# A minibinder for a PaRep2b domain-containing protein

The target is a PaRep2b domain-containing protein from Thermoproteaceae.

Target sequence: MARERAQWLKEMLLKEAEVRGKEARERLEQYFREGEMWGSVKPPIEKEVEVGGRRLKVRIEEVEAGVERGGTKEHFVVRARAKASDAEKEAAVKKEVRFYKARDGAAMGYVNIHAGAEGGREADYARTAALLKALGIEKWSRKEKQILLKGGALDALMRLEPVCRALGLCR

Starting binder: MSKEIDILLDALDSSPKYRRAFFEVVRSPKGPDSKEVKKLRSKLPLKAQEALIAFEKKAEEALKE

Folding the sequences together gives this model.
């Protein structure tokens, strides 16, 4: 009964989009697939990624997400604990991906990279980049002390169950 | 229904938050007049809400047959 209603509604929407054209139907189908992927991935997650021409295995062991309020701004924070390894060594990666609204209302994200981390800032950057790629974030701008993320990065994280639940979008 | 689908697609193209709201409405087991669906749909722009309601009503009528 309830499943039939949802299926009929989906079919009617796709049919109307197809009357508009195959491109419109394909866009709507992509949006349905996007929604079906939300919360579909749960730690632990293991992925091979490439950073600076090197292949790394990343195992994401825990992900926590939530809204944090401090000072004058509210942040949506995704905390991940992982290990990144190659043939020679394994390093722990614990990072907080933080999202906030800029003055113009656009969502912005960042991750700090630290000179004091093991191996220095370059090693911390490499571990952080590996984690971001394993989380499904492929593009960013690097600054001296931070990685800057555009709003689409949060959309990529929606696949992760803890993120989806923290946003109130998962059952 | 061509105007309604255009309105919906424009909203969905513009923001992932509207895509989230839309998906939650479409997969809901409840009808368009329920408190649950109304709350979910209210996250969409008003024009998109009206367009989606039209499709929800048609789907509900189809199920009665």
């Amino acid at each position: 009964m309830a499943r039939e209603r949802a299926q009929w509604l989906k079919e009617m929407l796709l049919k109307e989009a197809e009357v508009r054209g195959k491109e419109a139907r394909e866009r709507l189908e992509q949006y349905f697939r996007e929604g079906e992927m939300w919360g579909s991935v749960k730690p632990p997650i293991e992925k091979e990624v490439e950073v600076g021409g090197r292949r790394l295995k990343v195992r994401i062991e825990e992900v926590e997400a939530g809204v944090e309020r401090g000072g004058t701004k509210e942040h949506f924070v995704v905390r991940a604990r992982a290990k990144a390894s190659d043939a020679e060594k394994e390093a722990a990666v614990k990072k907080e991906v933080r999202f906030y609204k800029a003055r113009d209302g656009a969502a912005m994200g960042y991750v700090n990279i630290h000179a004091g981390a093991e191996g220095g800032r370059e090693a911390d950057y490499a571990r952080t980049a590996a984690l971001l790629k394993a989380l499904g974030i492929e593009k960013w701008s690097r600054k001296e002390k931070q990685i800057l993320l555009k709003g689409g990065a949060l959309d990529a994280l929606m696949r992760l169950e803890p993120v989806c639940r923290a946003l109130g979008l998962c059952r | 229904m061509s105007k309604e689908i255009d309105i919906l697609l424009d909203a969905l193209d513009s923001s992932p938050k509207y895509r989230r709201a839309f998906f939650e409405v479409v997969r809901s087991p409840k009808g368009p007049d329920s408190k649950e669906v109304k709350k979910l749909r209210s996250k969409l722009p008003l024009k998109a809400q009206e367009a989606l309601i039209a499709f929800e009503k048609k789907a509900e009528e189809a199920l009665k047959e």

All structures and binding effects here are computed, and only experiments could confirm them.

## Helix 4 and the target's Trp8

The first candidate is A62F, at a helix 4 alanine resting on the target's Trp8. Versus the starting design, it is probably an equally good binder. The phenylalanine meets the same tryptophan and finds no new partner, so the working design stays unchanged.

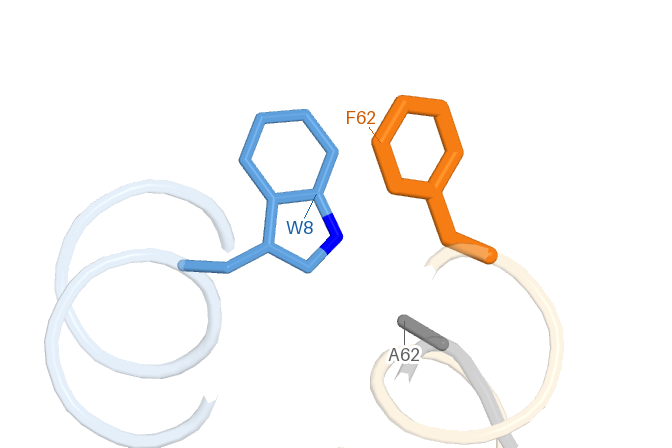
A62F beside the target's Trp8, with the old side chain gray, the new one orange and target residues blue. Only one of the repeated predictions is pictured each time, with dashes for its possible hydrogen bonds; only those that persist from model to model count as bonds in the text.

A59L+L63Q changes Ala59, which touches the target's Leu9, and Leu63, which lies against its Glu4, Arg5 and Trp8. With these swaps, predicted binding stays put. Leu59 extends to the target's Trp8 and Met12, while Gln63 only grazes Trp8. Packing gained at one position may offset packing lost at the other.

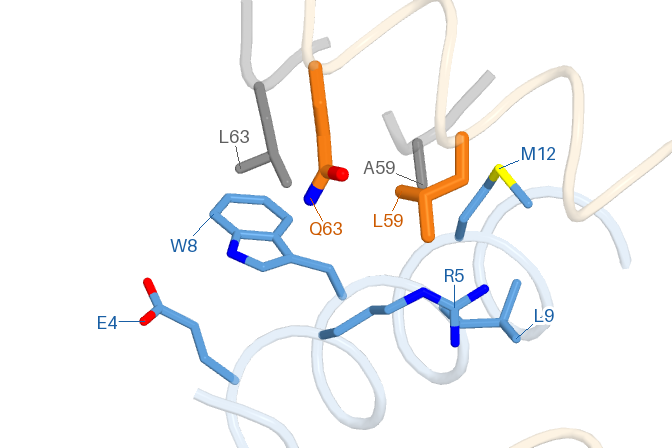
A59L+L63Q with the target's Glu4, Arg5, Trp8, Leu9 and Met12.

## Helices 1 and 2 along the target's Tyr31

In D13F+R19N+F22W+F55H, the original Asp13 bonds to the target's Arg27 and Tyr31, and Arg19 meets its Tyr31 and Glu34. The binder's Phe22 and Phe55 flank the target's Leu13. According to the prediction, this variant binds far worse than the working design. It cannot be placed reliably on the target. Removing salt bridges while reshaping the hydrophobic center may be too much, but no single swap can be blamed.

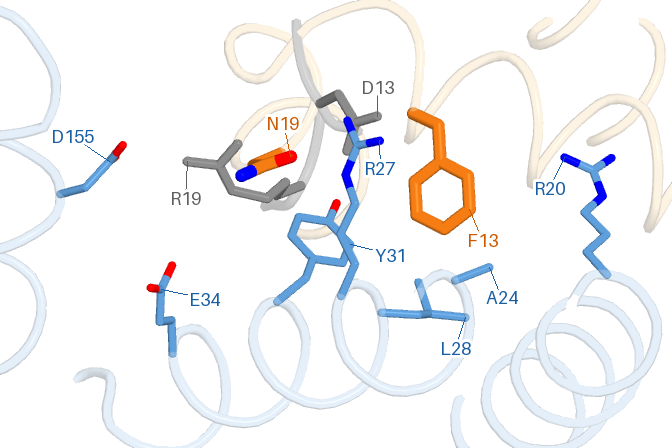
D13F and R19N near the target's Arg27, Tyr31 and Glu34.

S2T+R27K alters Ser2, which skims the target's Glu16 and Arg20, and the binder's Arg27, which hydrogen-bonds to the target's Leu169 backbone beside the like-charged Arg171. The variant probably binds as well as the working design. Thr2 settles against the target's Arg20 and Lys27 makes little contact, suggesting that the lost hydrogen bond matters little.

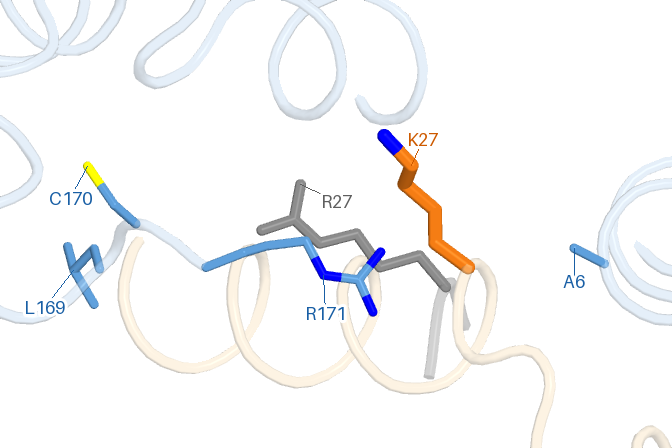
R27K with the target's Ala6, Leu169 and Arg171.

L12Y+R19F+A59W+L63Q replaces Leu12 and Arg19, both on the target's Tyr31, along with Ala59 and Leu63 on its first helix. If you make these swaps, expected binding drops sharply. No trustworthy arrangement of the complex emerges. The added aromatic rings may crowd the interface, and Phe19 cannot keep the salt bridge to the target's Glu34.

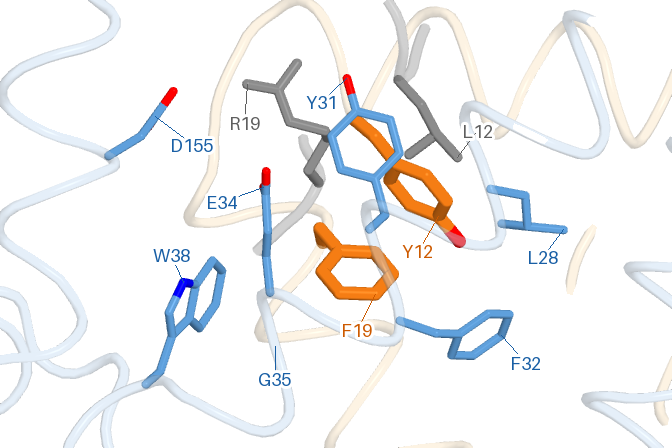
R19F and L12Y around the target's Tyr31, Phe32 and Glu34.

Next comes L8I+R19I+F23M+E24D. The binder's Leu8 and Glu24 hardly reach the target, Arg19 pairs with its Glu34, and Phe23 covers its Phe32, Gly35, Glu36 and Trp38. The prediction has this variant binding no differently from the working design. Ile19 lies on the target's Tyr31 and Trp38, Met23 keeps Phe32 and Gly35, and Asp24 pairs with Arg171. These new contacts may compensate for the lost Glu34 salt bridge.

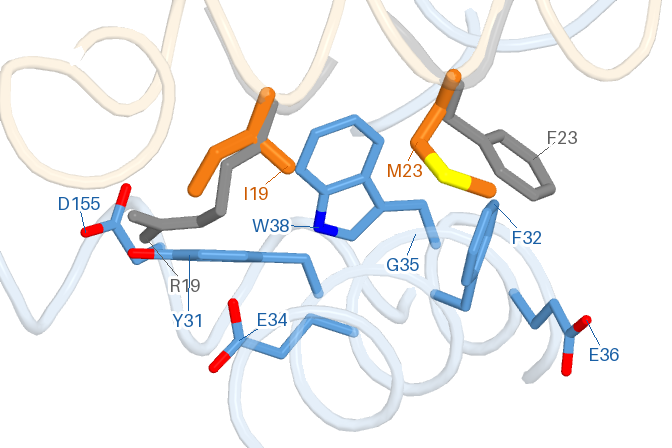
F23M and R19I with the target's Tyr31, Phe32, Glu34 and Trp38.

L9F enlarges a helix 1 leucine that sits on the target's Ala24 and Leu28. Versus the working design, it is probably an equally good binder. The ring also reaches the target's Ala17, Arg27 and Tyr31, but the binder's Arg20 loses its salt bridge to the target's Asp155. Broader contact here brings no evident net benefit.

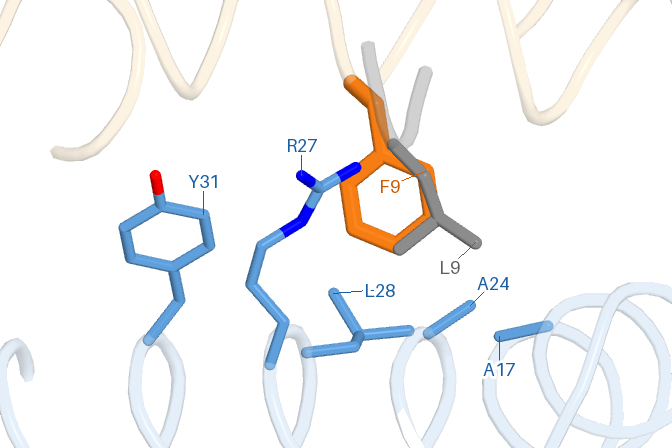
L9F among the target's Ala17, Ala24, Arg27, Leu28 and Tyr31.

I5S+R19H+A59V+L63K changes Ile5, which lies across the target's Glu16, Ala17 and Arg20, together with the Glu34 partner Arg19 and helix 4's Ala59 and Leu63. With these swaps, modelled binding goes down. Ser5 retains only the target's Ala17, and Lys63 only its Trp8. His19 hydrogen-bonds to the target's Tyr31 backbone but forms no salt bridge. Wider packing by Val59 apparently cannot cover the losses.

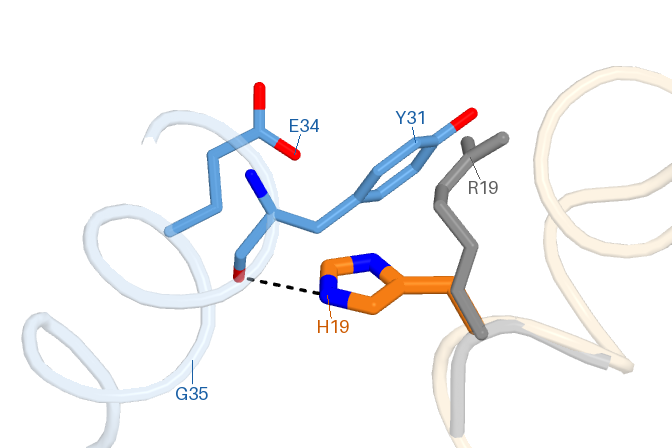
R19H near the target's Tyr31, Glu34 and Gly35, with the old binder overlaid on the new pose.

L9D+F23Y puts a charge where the binder's Leu9 meets the target's Ala24 and Leu28, and adds a hydroxyl to Phe23, over the target's Phe32 and Trp38. According to the prediction, the variant binds much like the working design. Asp9 pairs with the target's Arg27 as the binder's Asp13 lets go of it, so one acid may stand in for another. Tyr23 keeps the target's Phe32 but leaves Trp38.

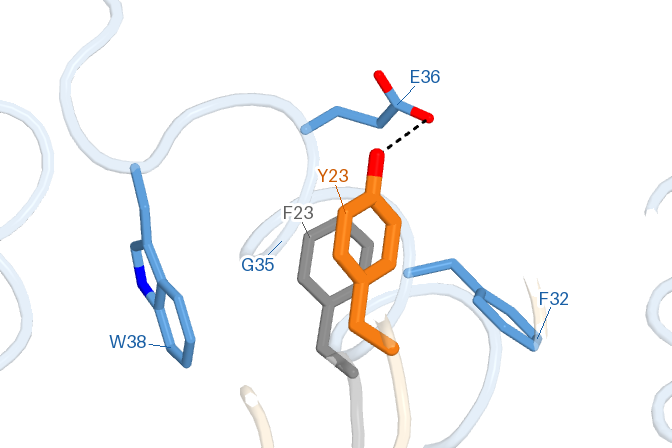
F23Y with the target's Phe32, Gly35, Glu36 and Trp38.

## The target's aromatic patch

F23L removes the helix 2 ring that spans the target's Phe32, Gly35, Glu36 and Trp38. Versus the working design, this candidate is probably the stronger binder, and it is carried forward. Leu23 keeps both aromatic partners, and the binder's Arg27 now reaches the target's Trp38 too. A compact, branched side chain may fit here better than a ring, leaving room for its neighbor.

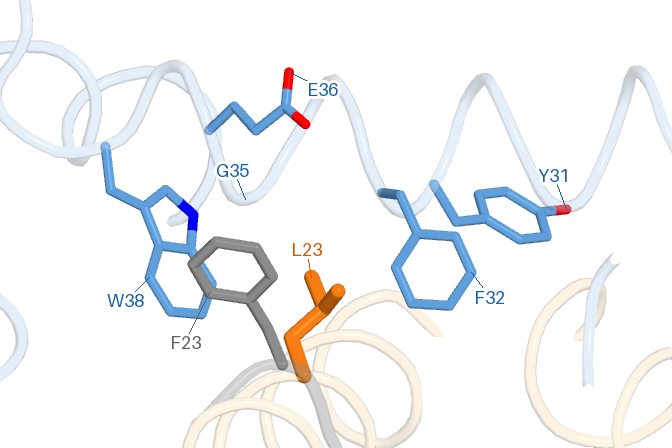
F23L with the target's Tyr31, Phe32, Gly35, Glu36 and Trp38.

L12A+R19K shortens both Leu12, on the target's Tyr31, and Arg19, on its Tyr31 and Glu34. If you make these swaps, predicted binding goes up, and both join the working design. Ala12 and Lys19 keep those partners, while the binder's Leu23 gains the target's Tyr31 and its Val26 gains Lys10. Less bulk may let the helices sit closer, though neither swap is tested alone.

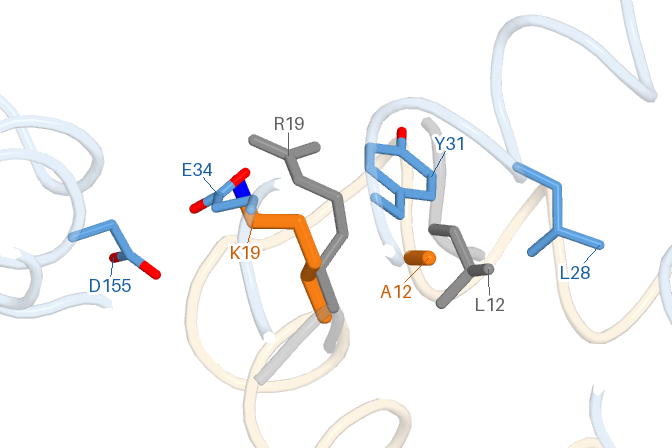
R19K and L12A with the target's Leu28, Tyr31, Glu34 and Asp155.

F22M+E60D changes Phe22, nestled among the target's Leu13, Leu28 and Phe32, and Glu60, paired with its Arg5. The variant is predicted to bind no differently from the working design. Asp60 keeps the salt bridge, but Met22 holds only the target's Leu28. The contacts do not explain why this costs so little.

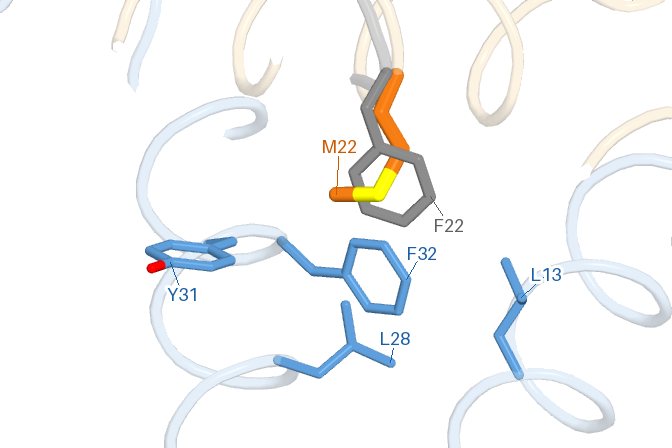
F22M with the target's Leu13, Leu28, Tyr31 and Phe32.

## Helix 2 and the target's Asp155

R20Q+A62M replaces the binder's Arg20, which pairs with the target's Asp155 and lies on its Trp38 and Met158, and Ala62, on its Trp8. Versus the working design, this is probably a much weaker binder. Gln20 touches the target's Trp38 and Leu169 without a salt bridge, while Met62 stays on Trp8. Since position 62 tolerates phenylalanine, R20Q is the likelier cause. The salt bridge alone may not explain it, as earlier candidates keep the arginine but lose that pairing at no apparent cost.

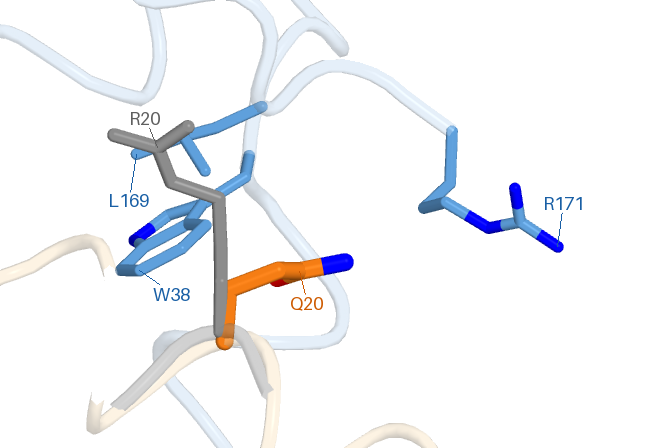
R20Q near the target's Trp38, Leu169 and Arg171, with the old binder overlaid on the new pose.

In P16R+E24Q+R27K+K30G, the original Pro16 only brushes the target's Asp155 region, and Lys30 its Arg5. The binder's Glu24 rests on the target's Trp38 and Leu169, and its Arg27 on Gly35 and Trp38. With these swaps, computed binding goes up, and all four enter the working design. Arg16 lies over the target's Gly151 and Gly152 and pairs with Asp155, while Lys27 hydrogen-bonds to the Gly35 backbone. Gln24 and Gly30 keep their predecessors' contacts. The new polar bonds plausibly help, but the credit belongs to the group.

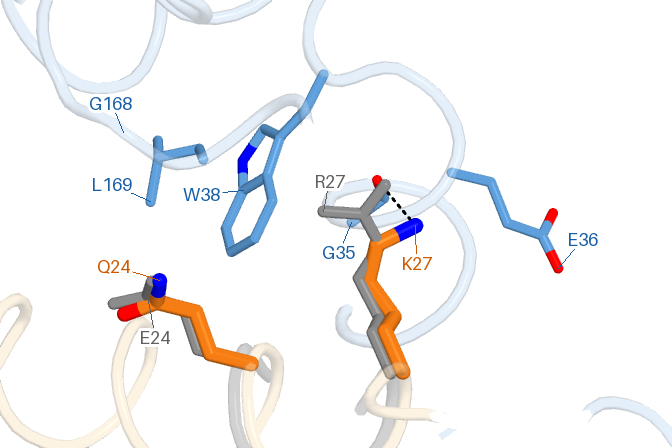
R27K and E24Q with the target's Gly35, Trp38 and Leu169.

K19R+A62R changes Lys19, which now lies on the target's Tyr31 and bridges its Glu34 and Asp155, and Ala62, on its Trp8. According to the prediction, the variant binds about as well as the working design. Arg19 keeps the target's Glu34 but drops Asp155, and Arg62 adds Met12. Either basic residue seems workable at position 19.

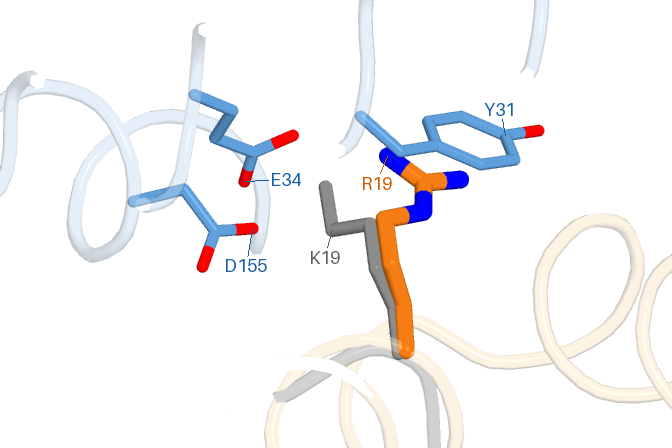
K19R with the target's Tyr31, Glu34 and Asp155.

## The flanking contacts

A59L+E60D alters Ala59, on the target's Trp8 and Leu9, and Glu60, paired with its Arg5. Versus the working design, it is probably an equally good binder. Leu59 adds the target's Arg5 and Met12, and Asp60 keeps the salt bridge. The binder's Glu56, Ala62 and Leu63 lose some packing, so the extra bulk may just redistribute contact along helix 4.

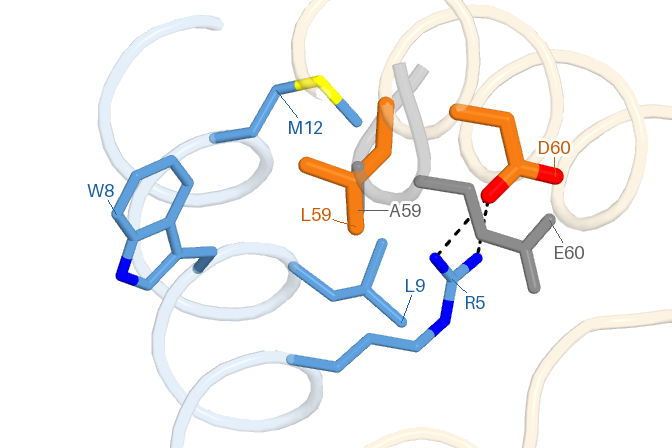
A59L+E60D with the target's Arg5, Trp8, Leu9 and Met12.

D6E+A12F+R16K+V26I changes Asp6, paired with the target's Arg20; Ala12, on its Tyr31; Arg16, on its Gly151, Gly152 and Asp155; and Val26, on its Lys10 and Phe32. If you make these swaps, expected binding goes down. Glu6 and Lys16 keep their salt bridges, but Lys16 leaves the glycines, and Ile26 trades the target's Phe32 for its Leu9. Phe12 still touches Tyr31 and may crowd it. Any of these changes could contribute.

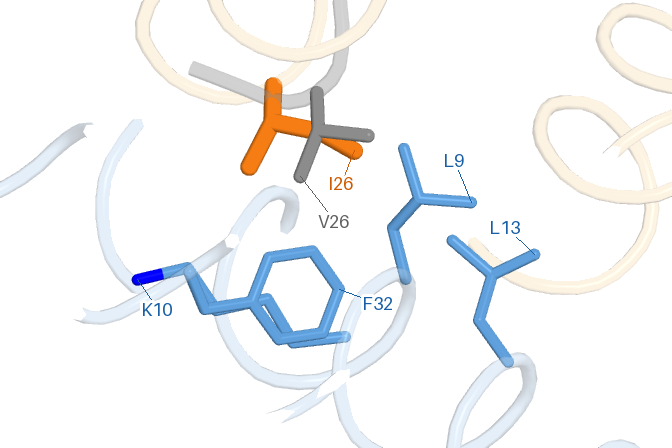
V26I with the target's Leu9, Lys10, Leu13 and Phe32.

## The complete interface

The best design carries L12A+P16R+R19K+F23L+E24Q+R27K+K30G. It is predicted to bind far better than the starting design, with a confidently modelled interface.

Final binder: MSKEIDILLDAADSSRKYKRAFLQVVKSPGGPDSKEVKKLRSKLPLKAQEALIAFEKKAEEALKE

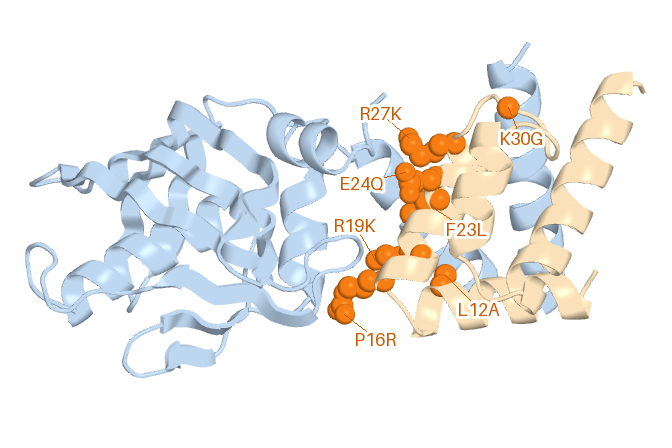
The final complex, with the target pale blue, the binder pale orange and side chains that differ from the start as orange spheres.

The predictions favor a hydrophobic center of modest bulk. The binder's Phe22, Leu23 and Val26 cover the target's Leu13, Leu28, Tyr31, Phe32 and Trp38, and leucine at 23 is the only gain traced to a single swap. Alanine suits position 12, where aromatic rings appear only in candidates with weaker predicted binding.

Around that center, the predictions favor complementary charges. The binder's Arg16, Lys19 and Arg20 face the target's Asp155, with Lys19 also reaching Glu34, and Arg20 seems the riskiest to replace. The binder's Asp6, Asp13 and Glu60 meet the target's Arg20, Arg27 and Arg5, respectively.

At the flanks, the binder's Ile5 lies along the target's Glu16 to Arg20, and helix 4 covers its Trp8 to Glu16. Larger side chains at binder positions 9, 59 and 62 bring no predicted gain. The predictions argue against adding several bulky rings at once, or stripping salt bridges and hydrophobic packing together.